Client: The target is a serine protease from Roseobacteraceae: MLNGLRAEAGLAPLSASSALEKAARRHARDMARRGFFAHSGSDGSDVMDRARRAGYRPCQIAENIAKGQRSVEEVVADWMTSPGHRRNMLNDGVRDYGMVRGDGNVWVLVLGRDGC

The starting nanobody, numbered sequentially along its chain: QVQLQESGGGLVQPGGSLRLSCTASESNFIILSMGWYRQISGKERELVARIYSISDKADYSDSVKGRFTITRDNTKNTVYLQMNSLKRGDTAVYYCNAKIWSRGRLQNIWGQGTQVTVSS

This is the structural model for those sequences.
Amino acid sequence: MLNGLRAEAGLAPLSASSALEKAARRHARDMARRGFFAHSGSDGSDVMDRARRAGYRPCQIAENIAKGQRSVEEVVADWMTSPGHRRNMLNDGVRDYGMVRGDGNVWVLVLGRDGC
Amino acid sequence: QVQLQESGGGLVQPGGSLRLSCTASESNFIILSMGWYRQISGKERELVARIYSISDKADYSDSVKGRFTITRDNTKNTVYLQMNSLKRGDTAVYYCNAKIWSRGRLQNIWGQGTQVTVSS
């Protein structure tokens, strides 16, 4: 789904990253358990901090979050209607991603590039 | 419904130039790429050039590289194909194509086509 959109936009495909998926999963779990919805973690961390803690060495990082969607297709479609979220998914500078659906249908997509 | 309006075709002598234009109707959609295909009589439709909305990348078929240039006016949802050094083999119906995201899915939209004829 995401790489299909990127191909049609003339962009390179993203590689799945276990580190970025781990960062995404921890944030999704944090939001679900603590009952909040924000890019900032309950410990004050931002997505850069969380990616580094997960073993990624980001030179670029971006994050989309959503809540309530029941499928990957639905969440990607909703992010496509939002200019900021769309810009993150179609960013020409990122190479890797991690995406999770957590409890309570909390979605986290982390996009990154290392080795800049 | 998204519609494509093409213009600029016609008759030209070998070595001449034409500029095609194609405008997508405004609505609630995102354009991912726009481009031109052509159908030479007796052959299948083939890519001529495509320009992408985000990467500024343009793809050309080998047969037109160096002679044709695709450009985009992002403010008007319009693409142009500048065709220079035209040859008799460029005679074809040229179709505008847009790849868009609308209503949660990818769609291909085609124009009705415009004739380009290169003849003495």

Consultant: All structures and binding effects here are model predictions, with no experiment behind them.

Client: What does Ser53Asn + Trp101Phe do to the binder?

Consultant: Computed binding stays about level, so the starting sequence remains the working design. Position 53 in CDR2 makes no lasting contact either way. In CDR3, Phe101 keeps tryptophan's contacts with target Leu5, Ala77 and Met80 but loses Met1, suggesting that a smaller ring can serve this hydrophobic patch.

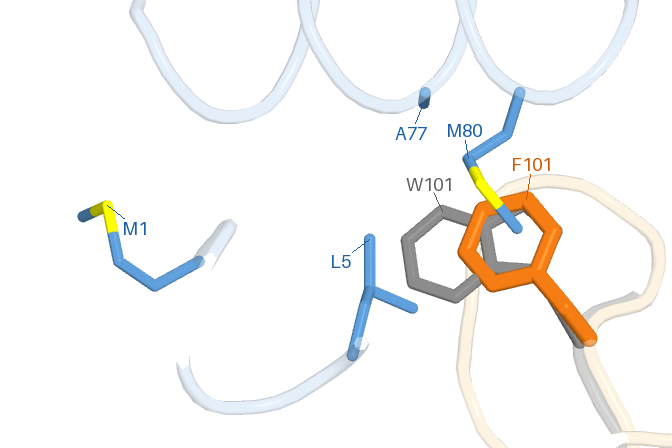
Trp101Phe beside target Met1, Leu5, Ala77 and Met80, with the old side chain gray, the new one orange and target residues blue. These views use one predicted model apiece and draw its polar contacts as dashes; the text counts only contacts that most of the models share.

Client: And Trp101Phe + Leu106Tyr?

Consultant: That is predicted to bind worse. Phe101 again loses target Met1. Tyr106 in CDR3 keeps leucine's contacts with target Leu5 and Glu8 and hydrogen-bonds to the Leu5 backbone. Binder Ile54 also gains target Ala9, and binder Ser55 bonds to the target's Gly10 backbone. These gains leave the decline unexplained.

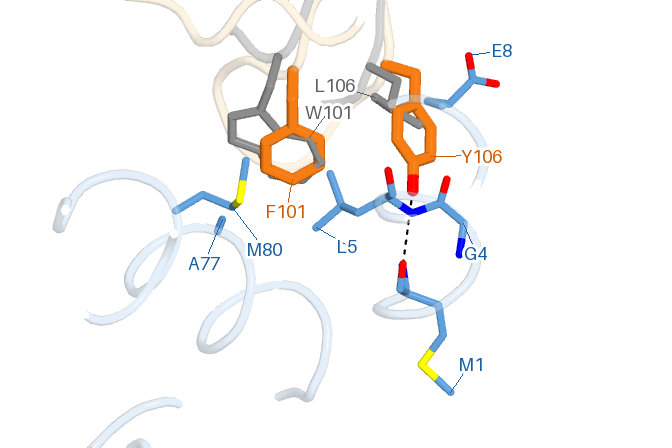
Trp101Phe + Leu106Tyr near target Leu5, Glu8, Ala77 and Met80.

Client: How does Leu32Ala + Ser55Leu fare?

Consultant: Computed binding falls sharply, with no reliable placement for the binder. Leu32 in CDR1 lies against the target's helical Glu8 and Ala9, while Ser55 in CDR2 only grazes target Ala9, Gly10, Leu11 and Asp92. Alanine may leave a gap, or the added leucine may crowd that loop.

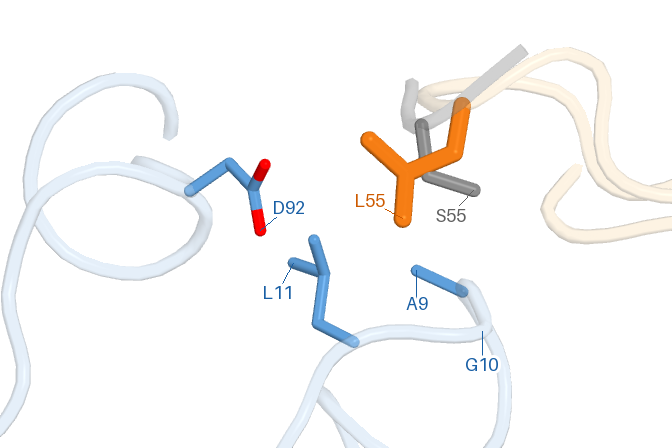
Ser55Leu by target Ala9, Gly10, Leu11 and Asp92.

Client: What about Ile30Leu + Leu32Gly?

Consultant: It is expected to hurt badly, and the binder's position becomes uncertain. Ile30 in CDR1 normally rests against target Arg86. Leucine keeps its hydrophobic character, whereas Gly32 removes the side chain covering target Glu8 and Ala9, making it the likelier, though unproven, cause.

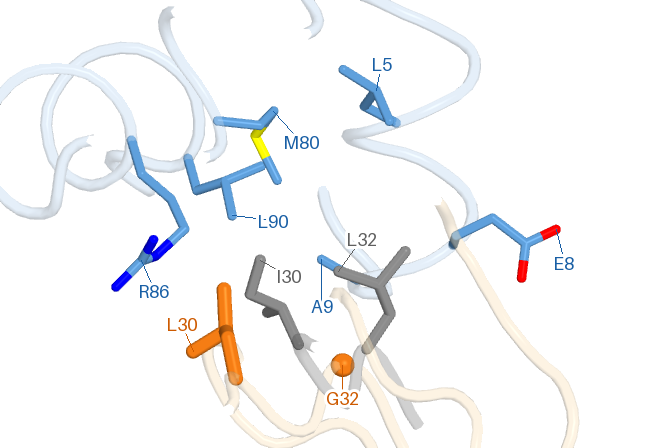
Ile30Leu + Leu32Gly near target Glu8, Ala9 and Arg86.

Client: And Leu32Trp + Tyr52Leu?

Consultant: The pair is predicted to bind much worse, without a dependable arrangement. Tyr52 in CDR2 spans target Glu8, Ala9 and Gly10, where a helix gives way to a loop. Leucine lacks its flat ring, and Trp32 may be too bulky for the same stretch.

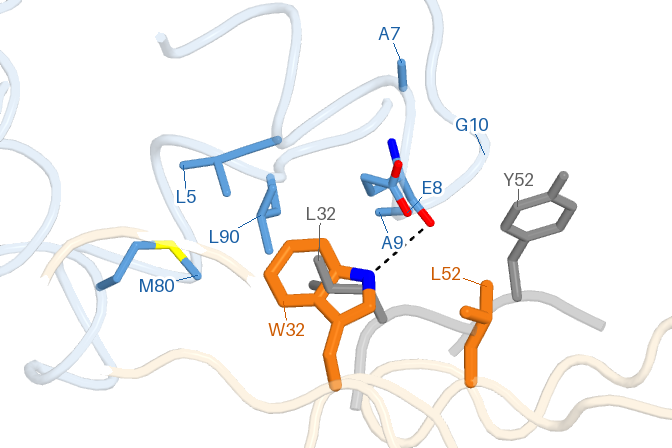
Leu32Trp + Tyr52Leu around target Glu8, Ala9 and Gly10.

Client: What happens with Tyr52Asn + Ile54Val?

Consultant: Computed binding goes far down, and no convincing complex forms. Small, polar Asn52 probably cannot cover target Glu8 through Gly10 as tyrosine does. Val54 also shortens the CDR2 side chain touching target Leu90, so the effects are entangled.

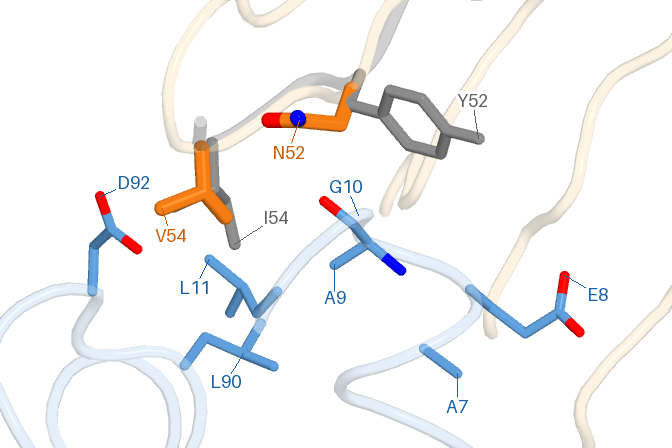
Tyr52Asn + Ile54Val near target Ala9, Gly10 and Leu90.

Client: How about Tyr52His + Lys99Leu?

Consultant: A large loss in binding is predicted, with the docking unresolved. Lys99 in CDR3 lies along target Glu8 and forms a salt bridge with it. Leucine cannot pair with that negative charge, and histidine shrinks the ring touching the same glutamate.

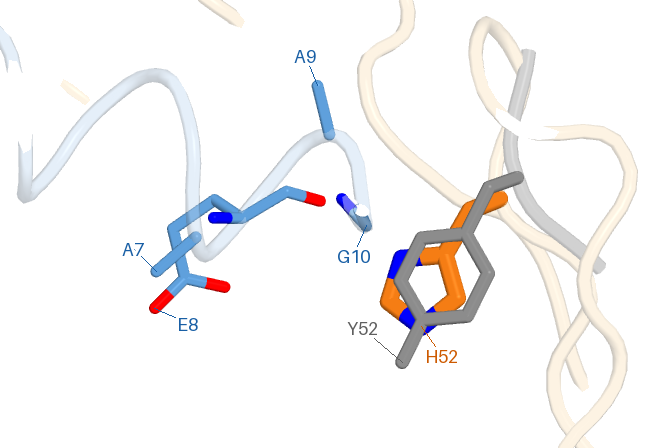
Tyr52His beside target Glu8, Ala9 and Gly10.

Client: What comes of Tyr52Arg + Ser55Phe?

Consultant: This step is expected to hurt greatly and yields no trustworthy fit. Arginine could in principle pair with target Glu8, but it trades a rigid ring for a flexible chain. Phenylalanine adds bulk where serine just brushes the target's loops.

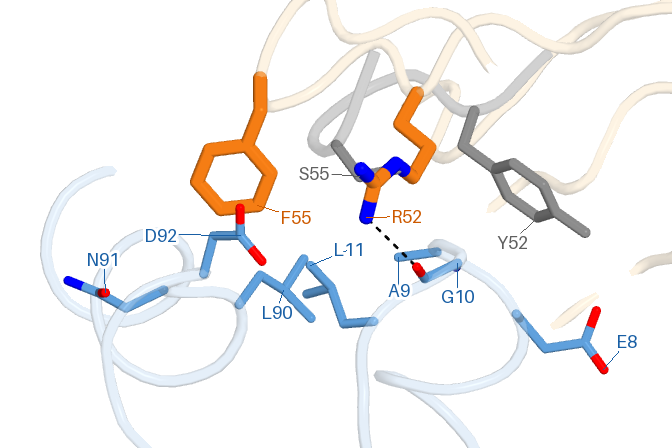
Tyr52Arg + Ser55Phe near target Glu8, Gly10, Leu11 and Asp92.

Client: And Tyr52Ile + Gly104Ile?

Consultant: It is predicted to bind far worse, with no settled orientation. Branched isoleucine may sit poorly on target Ala9 and Gly10. Gly104 only skims target Ala77, but replacing it could restrict how CDR3 bends.

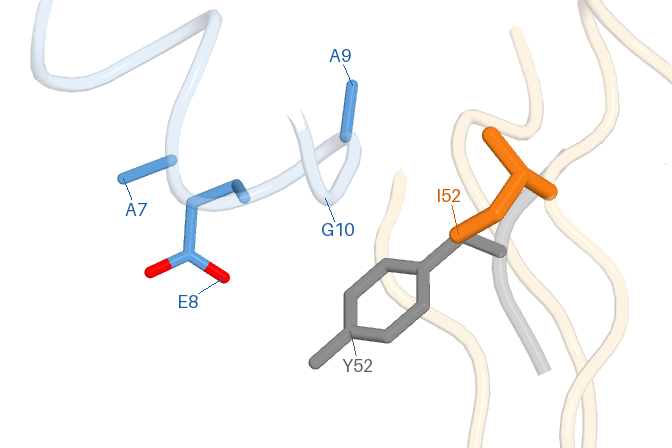
Tyr52Ile by target Glu8, Ala9 and Gly10.

Client: What does Lys99Trp + Leu106Trp give?

Consultant: Computed binding drops steeply, and the complex is poorly defined. The salt bridge to target Glu8 becomes impossible, and the large rings may not fit where lysine and leucine hug the helix bearing Leu5 and Glu8.

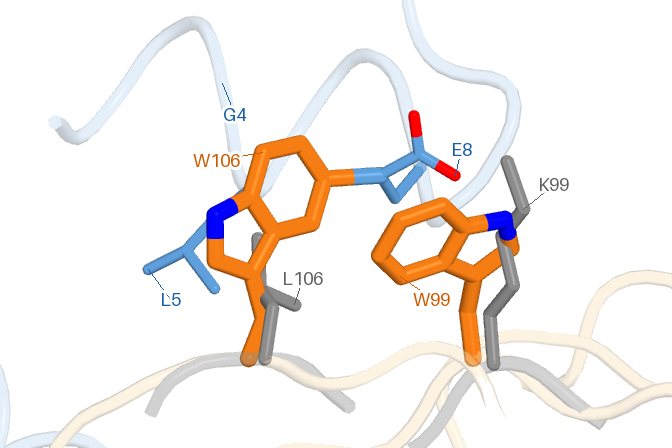
Lys99Trp + Leu106Trp near target Gly4, Leu5 and Glu8.

Client: What about Ile54Val + Lys57Asp?

Consultant: It is expected to hurt. Val54 keeps target Leu90 and adds Ala9 and Leu11, while Asp57 in CDR2 loses lysine's faint contact with target Gly10. Reversing the charge may be unfavorable near an acidic patch, but the contacts give no clear cause.

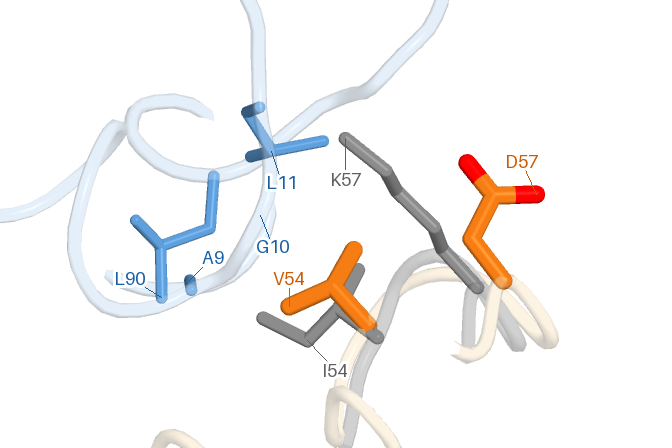
Ile54Val + Lys57Asp by target Ala9, Gly10, Leu11 and Leu90.

Client: And Ile54Val + Trp101Phe?

Consultant: This is predicted to bind better and becomes the working design. Val54 touches target Leu11 as well as Leu90, and Phe101 retains target Met1, Leu5, Ala77 and Met80, although binder Tyr52 loses target Glu8. Smaller hydrophobic side chains may seat more comfortably together. Neither substitution brings a gain with its earlier partners, so the credit belongs to the pair.

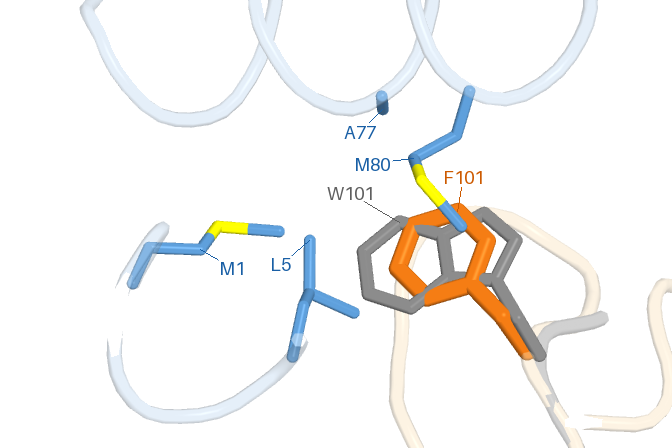
Trp101Phe against target Met1, Leu5, Ala77 and Met80.

Client: From there, how does Ile30Leu + Tyr52His do?

Consultant: Computed binding goes down. Leu30 touches target Met80 and Arg86, as Ile30 now does. His52 keeps target Ala9 and Gly10 and hydrogen-bonds to the Glu8 backbone. Binder Val54 and Ser55 gain backbone bonds to target Ala9, while Phe101 loses target Met1. Extra hydrogen bonds need not mean a better fit, perhaps because they replace bonds to water.

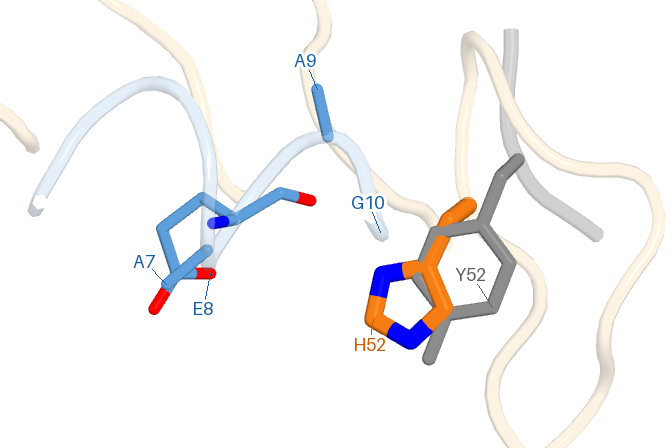
Tyr52His next to target Glu8, Ala9 and Gly10.

Client: What of Tyr52Asn + Phe101Tyr?

Consultant: The variant is predicted to bind much worse and cannot be placed with confidence. Asparagine removes the ring over target Ala9 and Gly10, while Tyr101 brings a polar hydroxyl toward the hydrophobic patch around target Leu5 and Met80. Either could be costly.

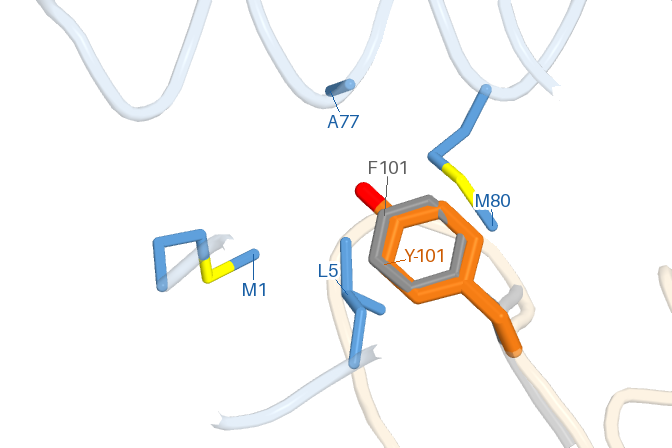
Phe101Tyr near target Met1, Leu5, Ala77 and Met80.

Client: And Ile30Asp + Tyr52Leu?

Consultant: It is expected to hurt severely, leaving the binding geometry in doubt. Aspartate might attract target Arg86, but it gives up the hydrophobic surface meeting Met80. Leu52 again removes the ring facing target Ala9 and Gly10.

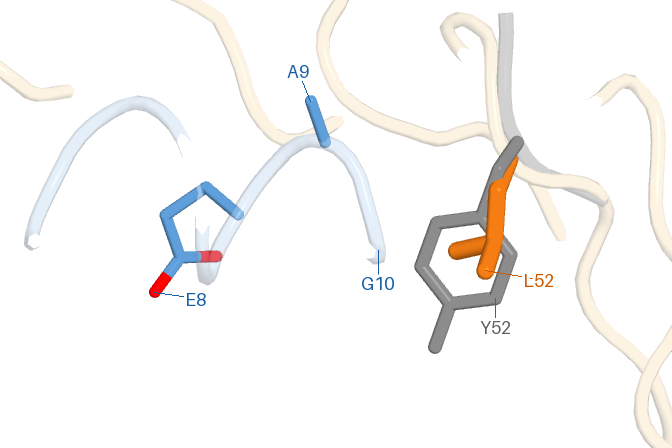
Tyr52Leu, overlaid on the working design's pose, by target Glu8, Ala9 and Gly10.

Client: How does Ile31Leu + Ser55Asn turn out?

Consultant: Computed binding goes up, and this becomes the working design. Position 31 in CDR1 has no persistent target contact before or after. Asn55 lightly touches target Leu11 and Asp92, where serine has no stable contact, and Val54 loses target Leu11. A modest polar side chain may suit this edge, or Leu31 may adjust its own loop; the contacts explain little.

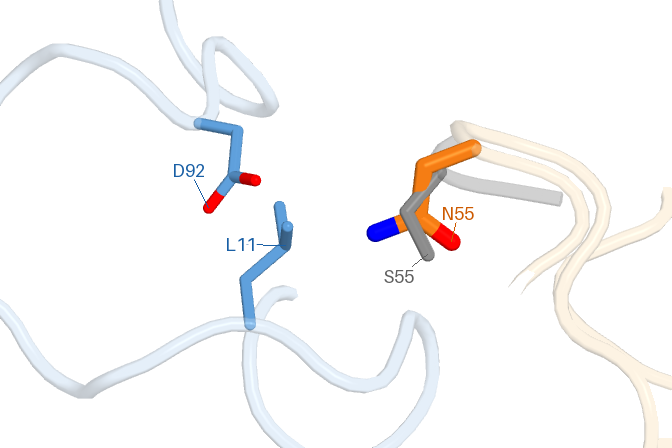
Ser55Asn beside target Leu11 and Asp92.

Client: What does Phe101Arg + Leu106Tyr do?

Consultant: It is predicted to bind far worse, with no credible docking. Arginine puts a charge where phenylalanine meets nonpolar target Leu5, Ala77 and Met80, probably a poor match. Tyr106 also enlarges the side chain against target Leu5 and Glu8.

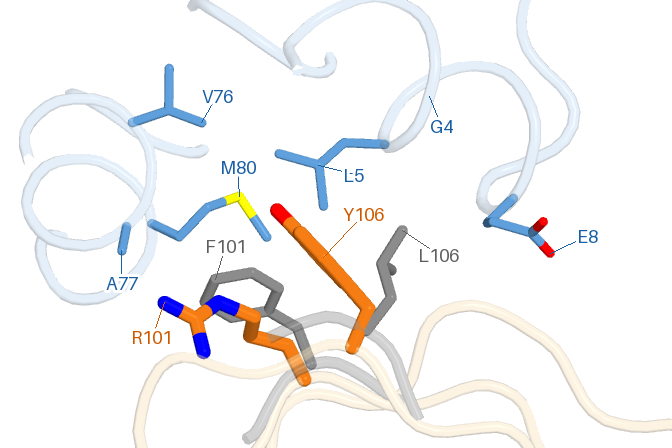
Phe101Arg + Leu106Tyr, overlaid on the working design's pose, near target Leu5, Glu8, Ala77 and Met80.

Client: And Ile30Val + Ser33Asp?

Consultant: Computed binding goes down a long way. Val30 preserves the contacts with target Met80 and Arg86. In CDR1, however, Asp33 brings a negative charge close to target Glu8, which serine merely grazes. Repulsion is the likeliest explanation.

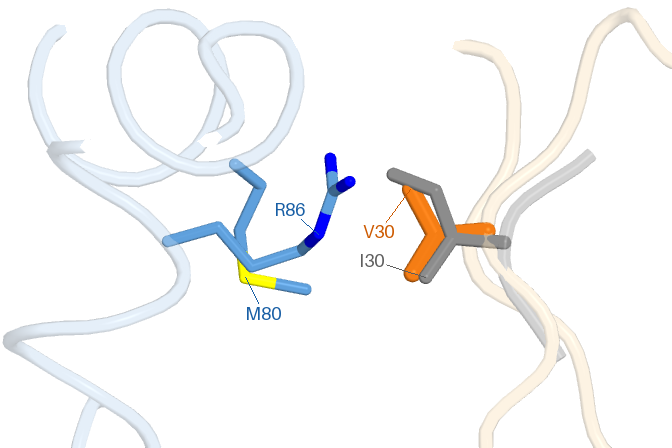
Ile30Val by target Met80 and Arg86.

Client: What about Gly104Val + Leu106Met?

Consultant: That step is expected to hurt. Val104 loses glycine's slight contact with target Ala77, while Met106 keeps target Leu5 and Glu8 and adds Gly4. Valine may strain the loop, or flexible methionine may cost more to hold still.

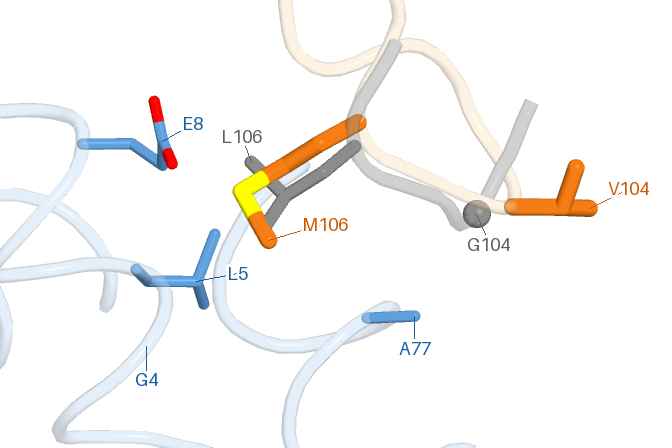
Gly104Val + Leu106Met near target Gly4, Leu5, Glu8 and Ala77.

Client: Which design comes out best overall?

Consultant: The one carrying Ile31Leu + Ile54Val + Ser55Asn + Trp101Phe. It is predicted to bind far better than the start, with moderate confidence in its interface.

Its sequence: QVQLQESGGGLVQPGGSLRLSCTASESNFILLSMGWYRQISGKERELVARIYSVNDKADYSDSVKGRFTITRDNTKNTVYLQMNSLKRGDTAVYYCNAKIFSRGRLQNIWGQGTQVTVSS

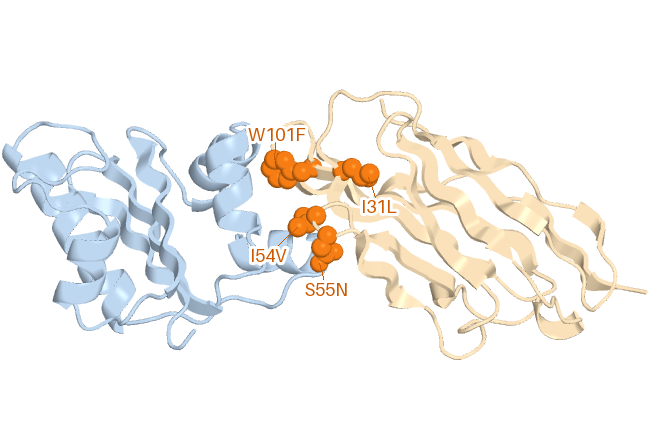
The whole final complex, with the target pale blue, the binder pale orange and side chains differing from the start as orange spheres.

Client: So what does this target want from a binder?

Consultant: The predictions favor close, mostly hydrophobic coverage around target Glu8, with binder Lys99 supplying the opposite charge. Leu32 covers target Glu8 and Ala9, Tyr52 lays a ring across Glu8 through Gly10, and Leu106 meets Leu5 and Glu8. Every variant replacing one of these binder residues is predicted to bind worse, though each carries a second substitution.

Around that core, they favor a nonpolar ring, Phe101, against target Leu5, Ala77 and Met80, and compact hydrophobic side chains elsewhere: Ile30 against target Met80 and Arg86, and Val54 against target Leu90. Polar Asn55 suits the rim in company with Leu31, and Gly104 is best retained.

They argue against negative charge near target Glu8, losing the salt bridge or the ring at binder position 52, charge at 101, and bulky replacements at 32, 55 or 106. Extra contacts alone do not ensure better predicted binding.